The starting design was a nanobody that sat against a helical surface of the UPF0342 protein HMPREF9703_00954, touching it with all three CDR loops.

Target sequence: MSVNIYDAANQLERDLRKTDQYKKLEEAFETLQKDDEAKALFDQFRLTQQTLQQKQMTGQEIGEDEAKQAQELSQKVGNNDVLSELIQAEQELGQMIEEINQIALKPIQELYQANQPKQPDLSVVPDEAENSEDN

Starting nanobody: EVQLVESGGGLVQPGGSLTLSCAASGFNVVLSTMAWYRQAPGKKRELVAAIALGGRTEYMDSVKGRFTISRDNAKNSVYLQMNSLRAEDTAVYYCARLPFGPLGLPSWGQGTLVTVSS

Here is the predicted structure of the unmutated complex.
């Protein structure tokens, strides 16, 4: 009997909303909205992140002053208690999501591991630890 | 597109040192939490070291005092200095960008092999 995998995916979405990690992130955003200074810093951080990411992706150079301002902004965000809690909550949720992803990928990884070509034997490289393939 | 390219792995004797490098493109390391993970054969990928916004670092217990994570924002790069290497440190090492914002998932490099053996 076949399985509708999307029923399980939809249940995961519902359960995810009930996790302590999700609730912690939700609370961190609520705290952020009540703190005008942290919110302004968060908005500045997000705008700067978007601007610099766009420049990186289009090959535009980032000026020395702009890079210095990004470094100072990064330090202000990292030292702000409200934003630090938001960052921690996002990282904990992200770790949980990555673990779920690895669980979902496991059966596929097992199939490829069982059908893996022979690995090169790096220990036989005569140039005293240079990597080479011996297959 | 986001790319992370690790380098600096190789064969080293116990007690030796290596420096791993991670060149990033498609995003800015100064505005990211960056990390090194490792995966030994048959084991789960594990967090080795992280450097947060503002420069705070964290390490797994077994590498504290031996490994140092750092970043060079001007070169958009992250490093892992590994000293006093042990056989247990043998693994493929991955550079990762940990998300902050709506992405939700880390971005990974392809890994660099570190082998510690006599």
């Amino acid at each position: 009997m076949s399985v509708n995998i999307y029923d399980a995916a939809n249940q995961l979405e519902r359960d995810l909303r009930k996790t302590d990690q999700y609730k912690k992130l939700e609370e961190a955003f609520e705290t952020l909205q009540k703190d005008d200074e942290a919110k302004a810093l968060f908005d500045q951080f997000r705008l700067t992140q978007q601007t610099l990411q766009q420049k990186q992706m289009t090959g535009q150079e980032i000026g020395e002053d702009e890079a210095k301002q990004a470094q100072e902004l990064s330090q202000k965000v990292g030292n702000n208690d409200v934003l630090s809690e938001l960052i921690q909550a996002e990282q904990e949720l992200g770790q949980m999501i990555e673990e779920i992803n690895q669980i979902a990928l496991k059966p596929i990884q097992e199939l490829y591991q069982a059908n893996q070509p022979k690995q090169p034997d790096l220990s036989v490289v005569p140039d005293e630890a240079e990597n080479s393939e011996d297959n | 597109e986001v790319q992370l390219v690790e380098s600096g792995g190789g064969l080293v004797q116990p007690g030796g040192s290596l420096t791993l490098s991670c060149a990033a493109s498609g995003f800015n390391v100064v505005l990211s939490t960056m990390a090194w993970y490792r995966q030994a054969p048959g084991k789960k990928r594990e967090l080795v070291a992280a450097i947060a916004l503002g420069g705070r670092t964290e390490y797994m217990d077994s590498v504290k005092g031996r490994f140092t994570i750092s970043r060079d924002n001007a070169k958009n790069s992250v490093y892992l200095q590994m000293n006093s290497l042990r056989a247990e440190d043998t693994a493929v090492y991955y550079c990762a960008r940990l998300p902050f914002g709506p992405l939700g998932l880390p971005s990974w490099g392809q890994g660099t092999l570190v082998t510690v053996s006599s």

All structures and binding effects described here were computed, not measured. Numbering runs sequentially along each chain, without an antibody scheme, and residues are the binder's unless labelled as the target's.

In CDR1, Asn28 lay against target Leu52, Val30 against target Ala70 and Gln71, and Leu31 against target Phe45, Thr48 and Gln49. Leu53 in CDR2 and Phe100 in CDR3 shared a nonpolar patch at target Phe45 and Ile87. Thr33 hydrogen-bonded to target Gln91, and the Gly101 backbone to target Glu90.

Asn28Ser + Phe100Tyr seemed not to matter for predicted binding. Ser28 stayed on target Leu52, exchanging a hydrogen bond to target Gln53 for one to target Gln56. Tyr100 left the nonpolar patch for target Gln49, suggesting that phenylalanine's packing there was replaceable. The starting design remained the running best.

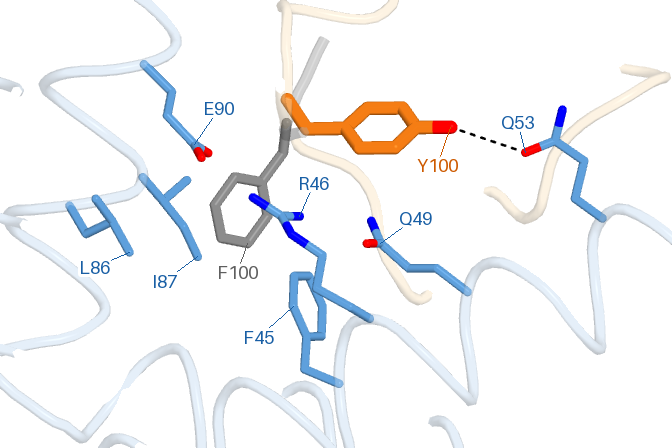
Phe100Tyr near target Phe45, Gln49 and Ile87, with the old side chain gray, the new one orange and target residues blue. Dashes in these pictures mark polar contacts in a single prediction; the text follows the consensus of the predictions, so the two can differ.

Leu31Ile + Gly54Leu + Pro106Ala was predicted to reduce affinity and was dropped. Gly54 in CDR2 had grazed target Ser74 and Gln75, and Pro106 in CDR3 had grazed target Glu98. The variant could not be placed reliably, so crowding at position 54 or disturbed packing at position 31 remained only possibilities.

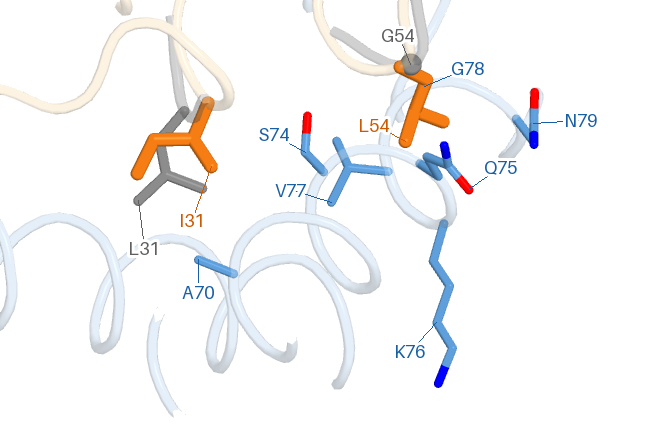
Leu31Ile + Gly54Leu laid onto the earlier design's pose, near target Ala70, Ser74 and Gln75.

Leu53Phe + Gly54Glu rendered the modelled binder less sticky and was also dropped. Its binding position was uncertain. The ring may have fitted target Phe45 and Ile87 less well than leucine, or glutamate may have lacked room beside target Ser74.

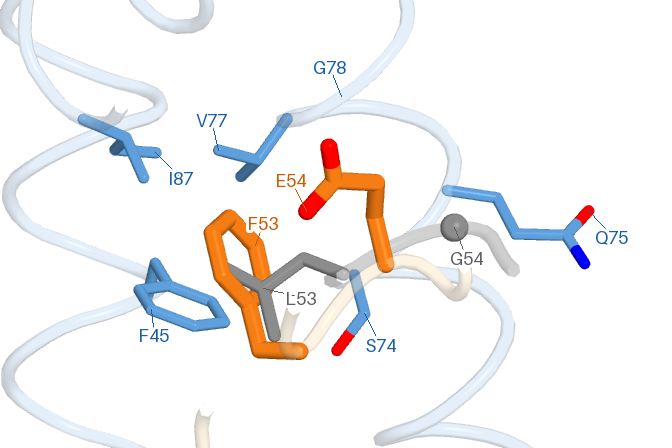
Leu53Phe + Gly54Glu near target Phe45, Ser74 and Ile87.

Predicted binding by Leu105Val + Pro106Lys resembled that of the running best, which stood. The shorter Val105 lost contact with target Ile97, while Lys106 only brushed target Gly94 and Glu98, forming no salt bridge.

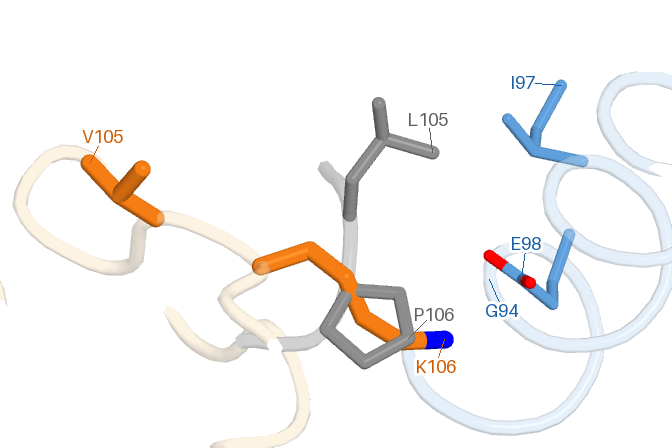
Leu105Val + Pro106Lys beside target Gly94, Ile97 and Glu98.

Under Phe27Glu + Leu31His + Gly54Thr, computed affinity moved downward, and the edits were discarded. Phe27 in CDR1 had only skimmed target Gln56. No dependable pose emerged to explain the loss, although the variant put a polar ring at Leu31's packing site and again gave position 54 a side chain.

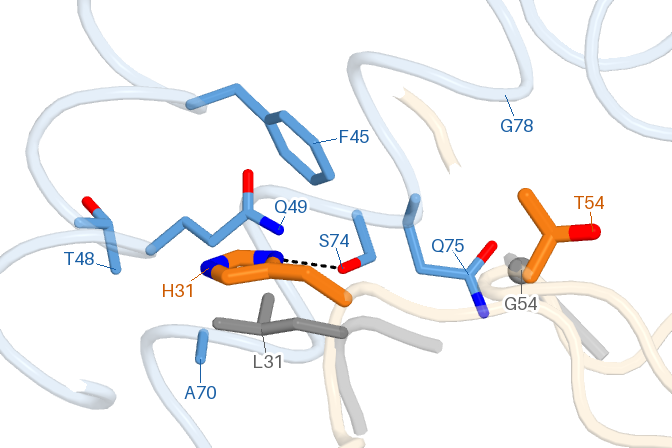
Leu31His + Gly54Thr near target Phe45, Gln49 and Ser74.

Asn28Leu + Leu53Ile seemed to help predicted binding and became the running best. Leu28 gave up asparagine's hydrogen bond to the target Gln53 backbone but reached beyond target Leu52 to Gln56 and Ile62. Ile53 kept target Phe45 and Ile87 and added target Val77, while Phe27 and Arg97 engaged target Gln53. Broader nonpolar packing plausibly helped, though neither edit was isolated.

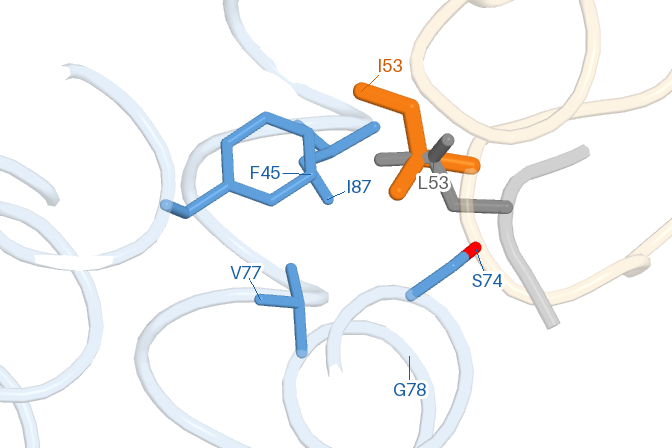
Leu53Ile among target Phe45, Val77 and Ile87.

Leu28Ser + Leu31Asn + Arg97Asn was a strongly affinity-reducing change in the prediction and was rejected. No trustworthy pose was obtained. Small polar residues probably could not replace the two leucines' packing, and Asn97 in CDR3 may have been too short to reach target Gln53.

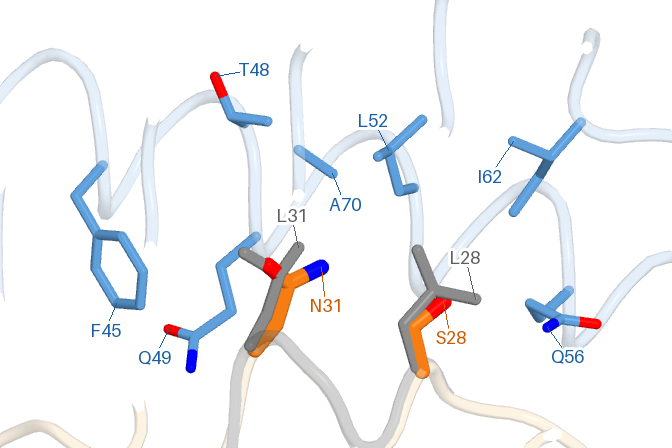
Leu28Ser + Leu31Asn laid onto the earlier design's pose, near target Phe45, Leu52 and Ile62.

Leu28Pro + Pro102Gly left the modelled binder about as sticky as before and was not kept. Pro28 rested on target Leu52 and Gln53, releasing target Gln56 and Ile62. In CDR3, position 102 traded packing on target Arg46 for a backbone hydrogen bond to target Glu90. These gains and losses may have balanced.

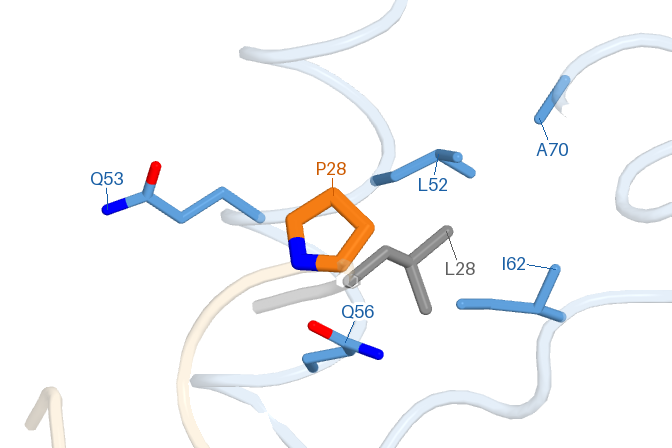
Leu28Pro near target Leu52, Gln53, Gln56 and Ile62.

Predicted binding by Phe27Leu + Gly54Leu trailed far behind that of the running best, which stood. Phe27 had lain against target Gln53, and the Gly54 backbone had hydrogen-bonded to target Ser74. Like the earlier variants lacking Gly54, this one had no reliable pose, suggesting that glycine allowed a close approach to the helix.

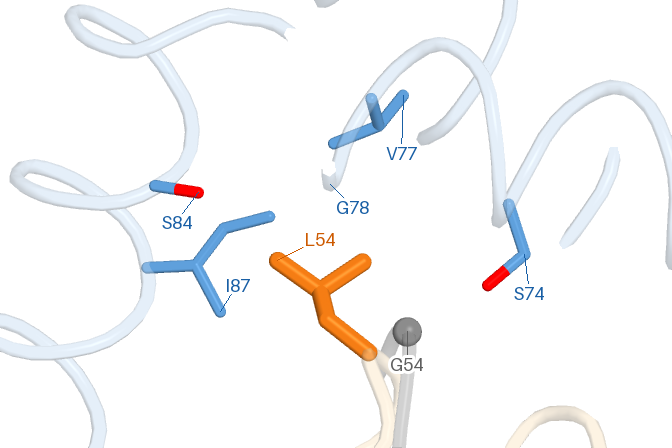
Gly54Leu beside target Ser74, Val77 and Gly78.

Under Leu28Arg + Ala52Leu, computed affinity hardly moved, and neither edit was retained. Arg28 still lay against target Leu52 and Ile62, presumably through its aliphatic stem. In CDR2, the binder's new Leu52 firmed up a marginal contact with target Ile87, but Phe27 lost its packing on target Gln53.

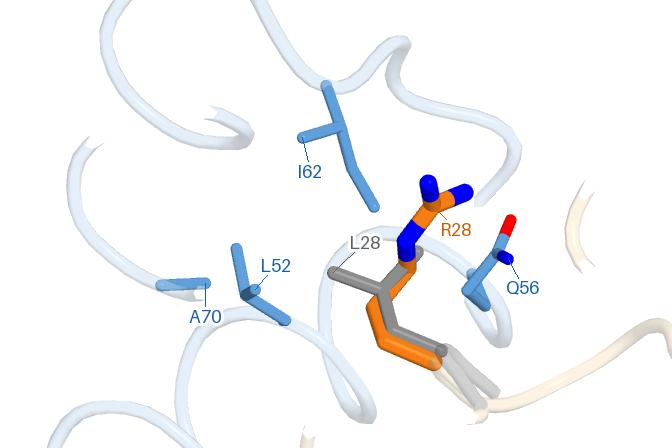
Leu28Arg near target Leu52, Gln56 and Ile62.

Phe100His + Leu105Arg appeared to help modelled binding and was carried forward. The pose shifted. Phe100 had covered target Phe42, Phe45, Leu86 and Ile87, whereas His100 merely brushed target Arg46, Gln49 and Glu90. Leu105 had lacked a stable contact, but Arg105 formed a salt bridge with target Glu98. That charge pairing may have outweighed the lost packing.

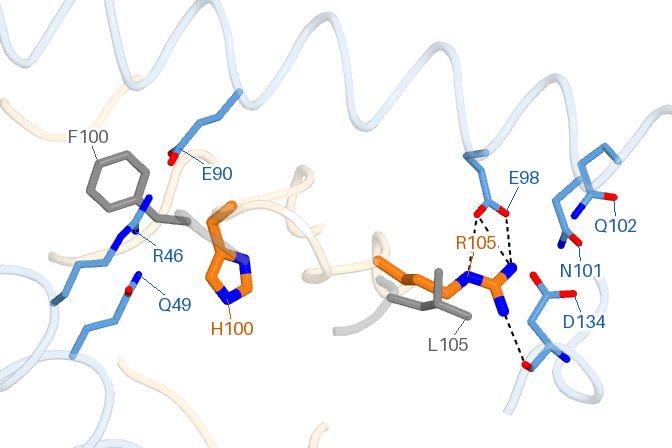
Phe100His + Leu105Arg with target Arg46, Gln49, Glu90 and Glu98.

Arg97Trp + His100Tyr was computed to reduce affinity and was set aside. Trp97 leaned on target Gln53 where arginine had hydrogen-bonded, and Tyr100 gained a hydrogen bond to target Gln49. The pose shifted, and Pro102 met target Glu90 and Leu93. These contacts did not clearly explain the decline.

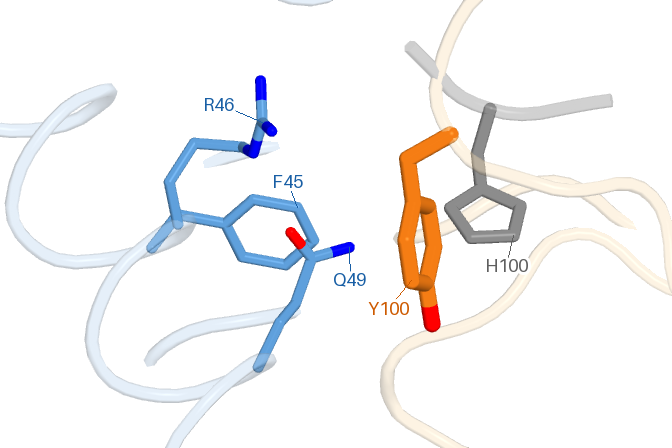
His100Tyr near target Phe45, Arg46 and Gln49.

Ile53Leu + Leu98Lys + Pro106His rendered the binder stickier in the prediction and became the running best. The restored Leu53 kept target Phe45 and Val77 but released target Ser74 and Ile87. In CDR3, Lys98 settled against target Gln91, which leucine had only grazed. His106 kept proline's packing on target Glu98, added target Gln95, and hydrogen-bonded to that glutamate through both backbone and side chain. Arg105 lost its salt bridge, so the new polar contacts may have more than compensated.

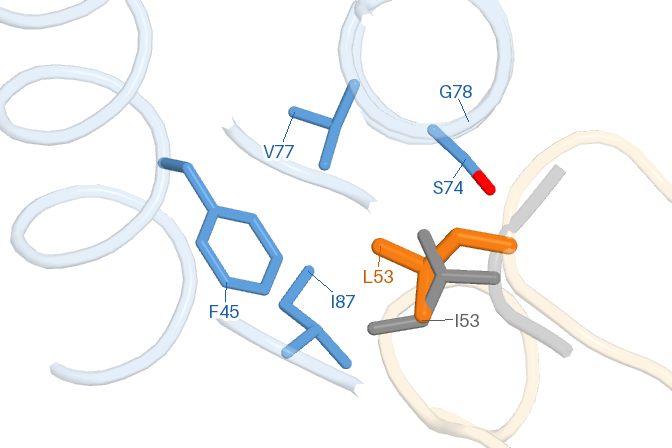
Ile53Leu among target Phe45, Ser74, Val77 and Ile87.

Predicted binding by Phe27Thr + His106Arg fell far short of the running best, and the edits were dropped. Thr27 exchanged ring packing on target Gln53 for a backbone hydrogen bond to target Gln56. Arg106 hydrogen-bonded to target Gln95 and formed a salt bridge with target Glu98, but histidine's packing disappeared, as did packing by Thr33, Pro99 and Arg105. A charge pair apparently could not offset the looser fit.

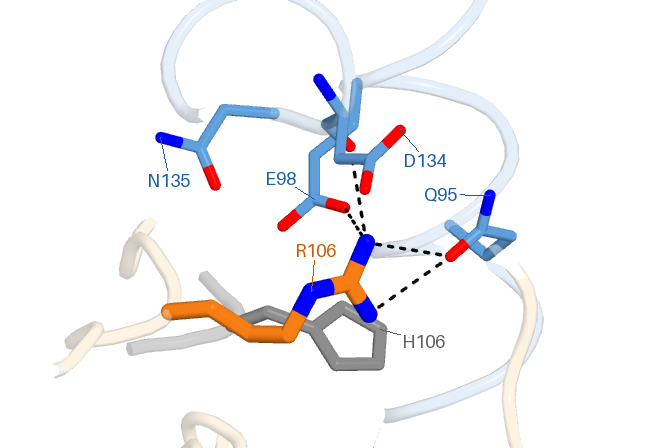
His106Arg beside target Gln95 and Glu98.

Under Pro99Ser + Gly101Lys, computed affinity moved sharply downward, and the running best stood. Pro99 had rested on target Gln91 and Gly94, while serine scarcely reached the former. Lys101 lost glycine's backbone hydrogen bond to target Glu90. The pose shifted and the hold on target Glu98 loosened, suggesting that the proline, the glycine or both had shaped CDR3.

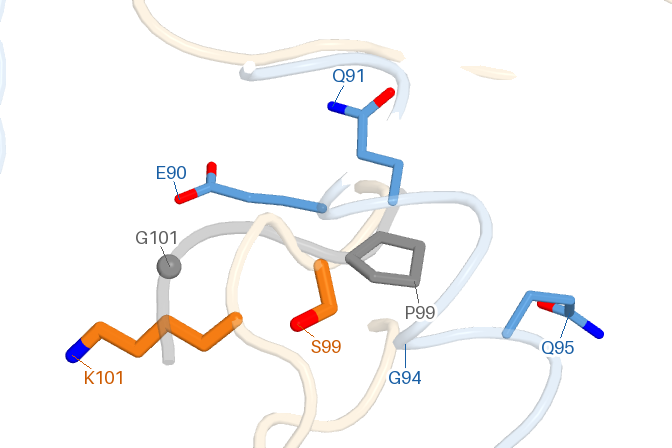
Pro99Ser + Gly101Lys near target Glu90, Gln91 and Gly94.

Val30Tyr + Leu53Asn + Arg97Lys seemed to hurt predicted binding badly and was rejected. Tyr30 preserved valine's contacts, and Lys97 lost arginine's already faint ones. Asn53 gave up target Val77 and hydrogen-bonded to target Ser74, while the pose shifted and Gly54 lost its own bonds to that serine. A polar amide may have been a poor match for leucine's nonpolar site.

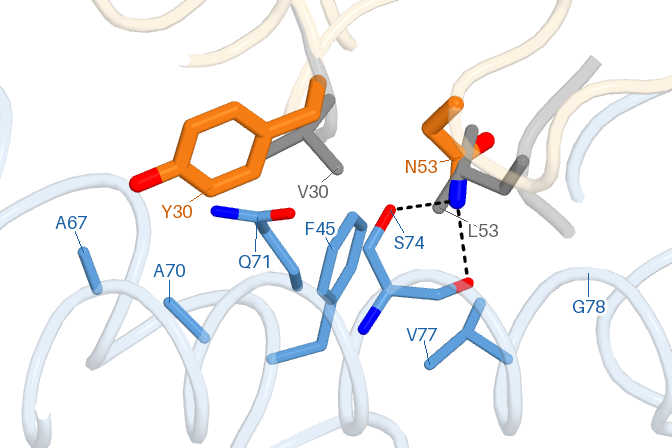
Val30Tyr + Leu53Asn near target Phe45, Ala70, Ser74 and Val77.

Phe27Trp + Thr33Asp + Gly101Tyr was predicted to reduce affinity and was not kept. Trp27 added contacts with target Gln49 and Gln56, and Asp33 held target Gln91 as threonine had. Tyr101 lay against target Glu90 and Gly94 but lacked glycine's backbone hydrogen bond. Val30 came off target Ala70, and Leu31 off target Phe45 and Thr48, so the larger rings may have unseated CDR1.

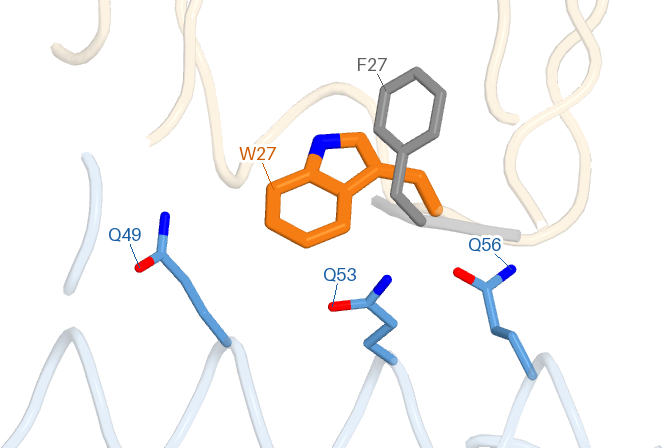
Phe27Trp beside target Gln49, Gln53 and Gln56.

Leu31Thr + Pro99Leu rendered the modelled binder much less sticky and was discarded. The shorter Thr31 retained target Phe45 and a backbone hydrogen bond to target Gln49 but lost target Thr48 and Ala70. Leu99 kept target Gln91 but lost target Gly94. Gly54 also lost its bonds to target Ser74, suggesting that the disturbance spread to CDR2.

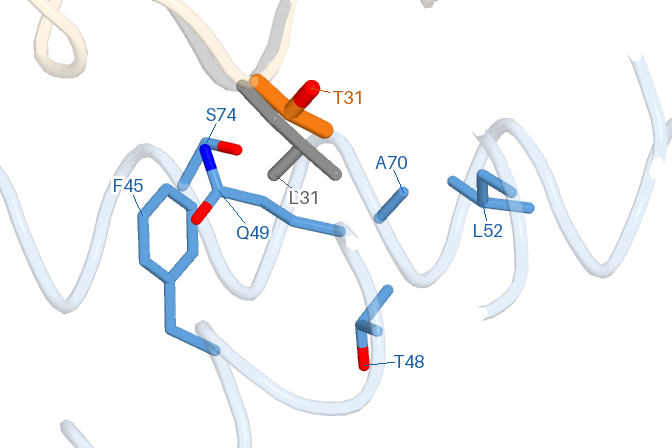
Leu31Thr among target Phe45, Thr48, Gln49 and Ala70.

The best design overall carried Asn28Leu + Leu98Lys + Phe100His + Leu105Arg + Pro106His, with position 53 back at leucine. It was predicted to bind far better than the starting design, and its interface was modelled with confidence.

Final nanobody: EVQLVESGGGLVQPGGSLTLSCAASGFLVVLSTMAWYRQAPGKKRELVAAIALGGRTEYMDSVKGRFTISRDNAKNSVYLQMNSLRAEDTAVYYCARKPHGPLGRHSWGQGTLVTVSS

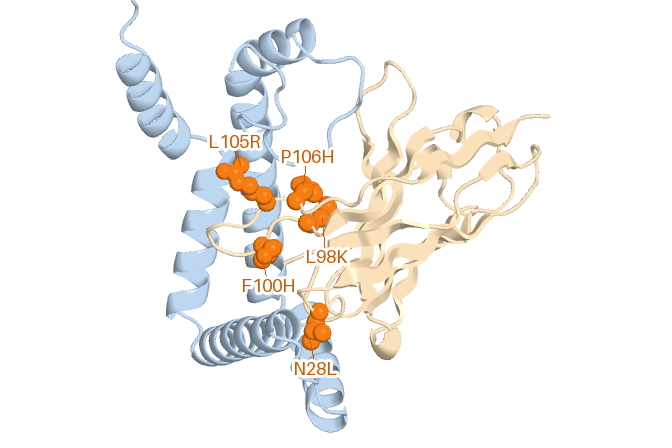
The whole final complex, with the target pale blue, the binder pale orange and side chains that differ from the start as orange spheres.

The predictions favored nonpolar packing from CDR1 and CDR2: Phe27 on target Gln53, Leu28 on target Leu52 and Ile62, Leu31 on target Phe45, Thr48 and Ala70, and leucine or isoleucine at position 53 on target Phe45 and Val77. Position 28 also tolerated proline and arginine. In CDR3 they favored polar side chains that also packed, with Lys98 on target Gln91 and Arg105 and His106 around target Glu98, while Phe100 was dispensable. They also favored keeping Pro99, along with Gly54 and Gly101, whose backbones bonded to target Ser74 and Glu90, respectively.

Because edits always came in combination, these preferences were inferences. The changes the predictions most consistently disfavored were adding side chains at Gly54 or Gly101 and replacing Phe27, Leu31 or Pro99, and extra hydrogen bonds or a salt bridge did not rescue such variants.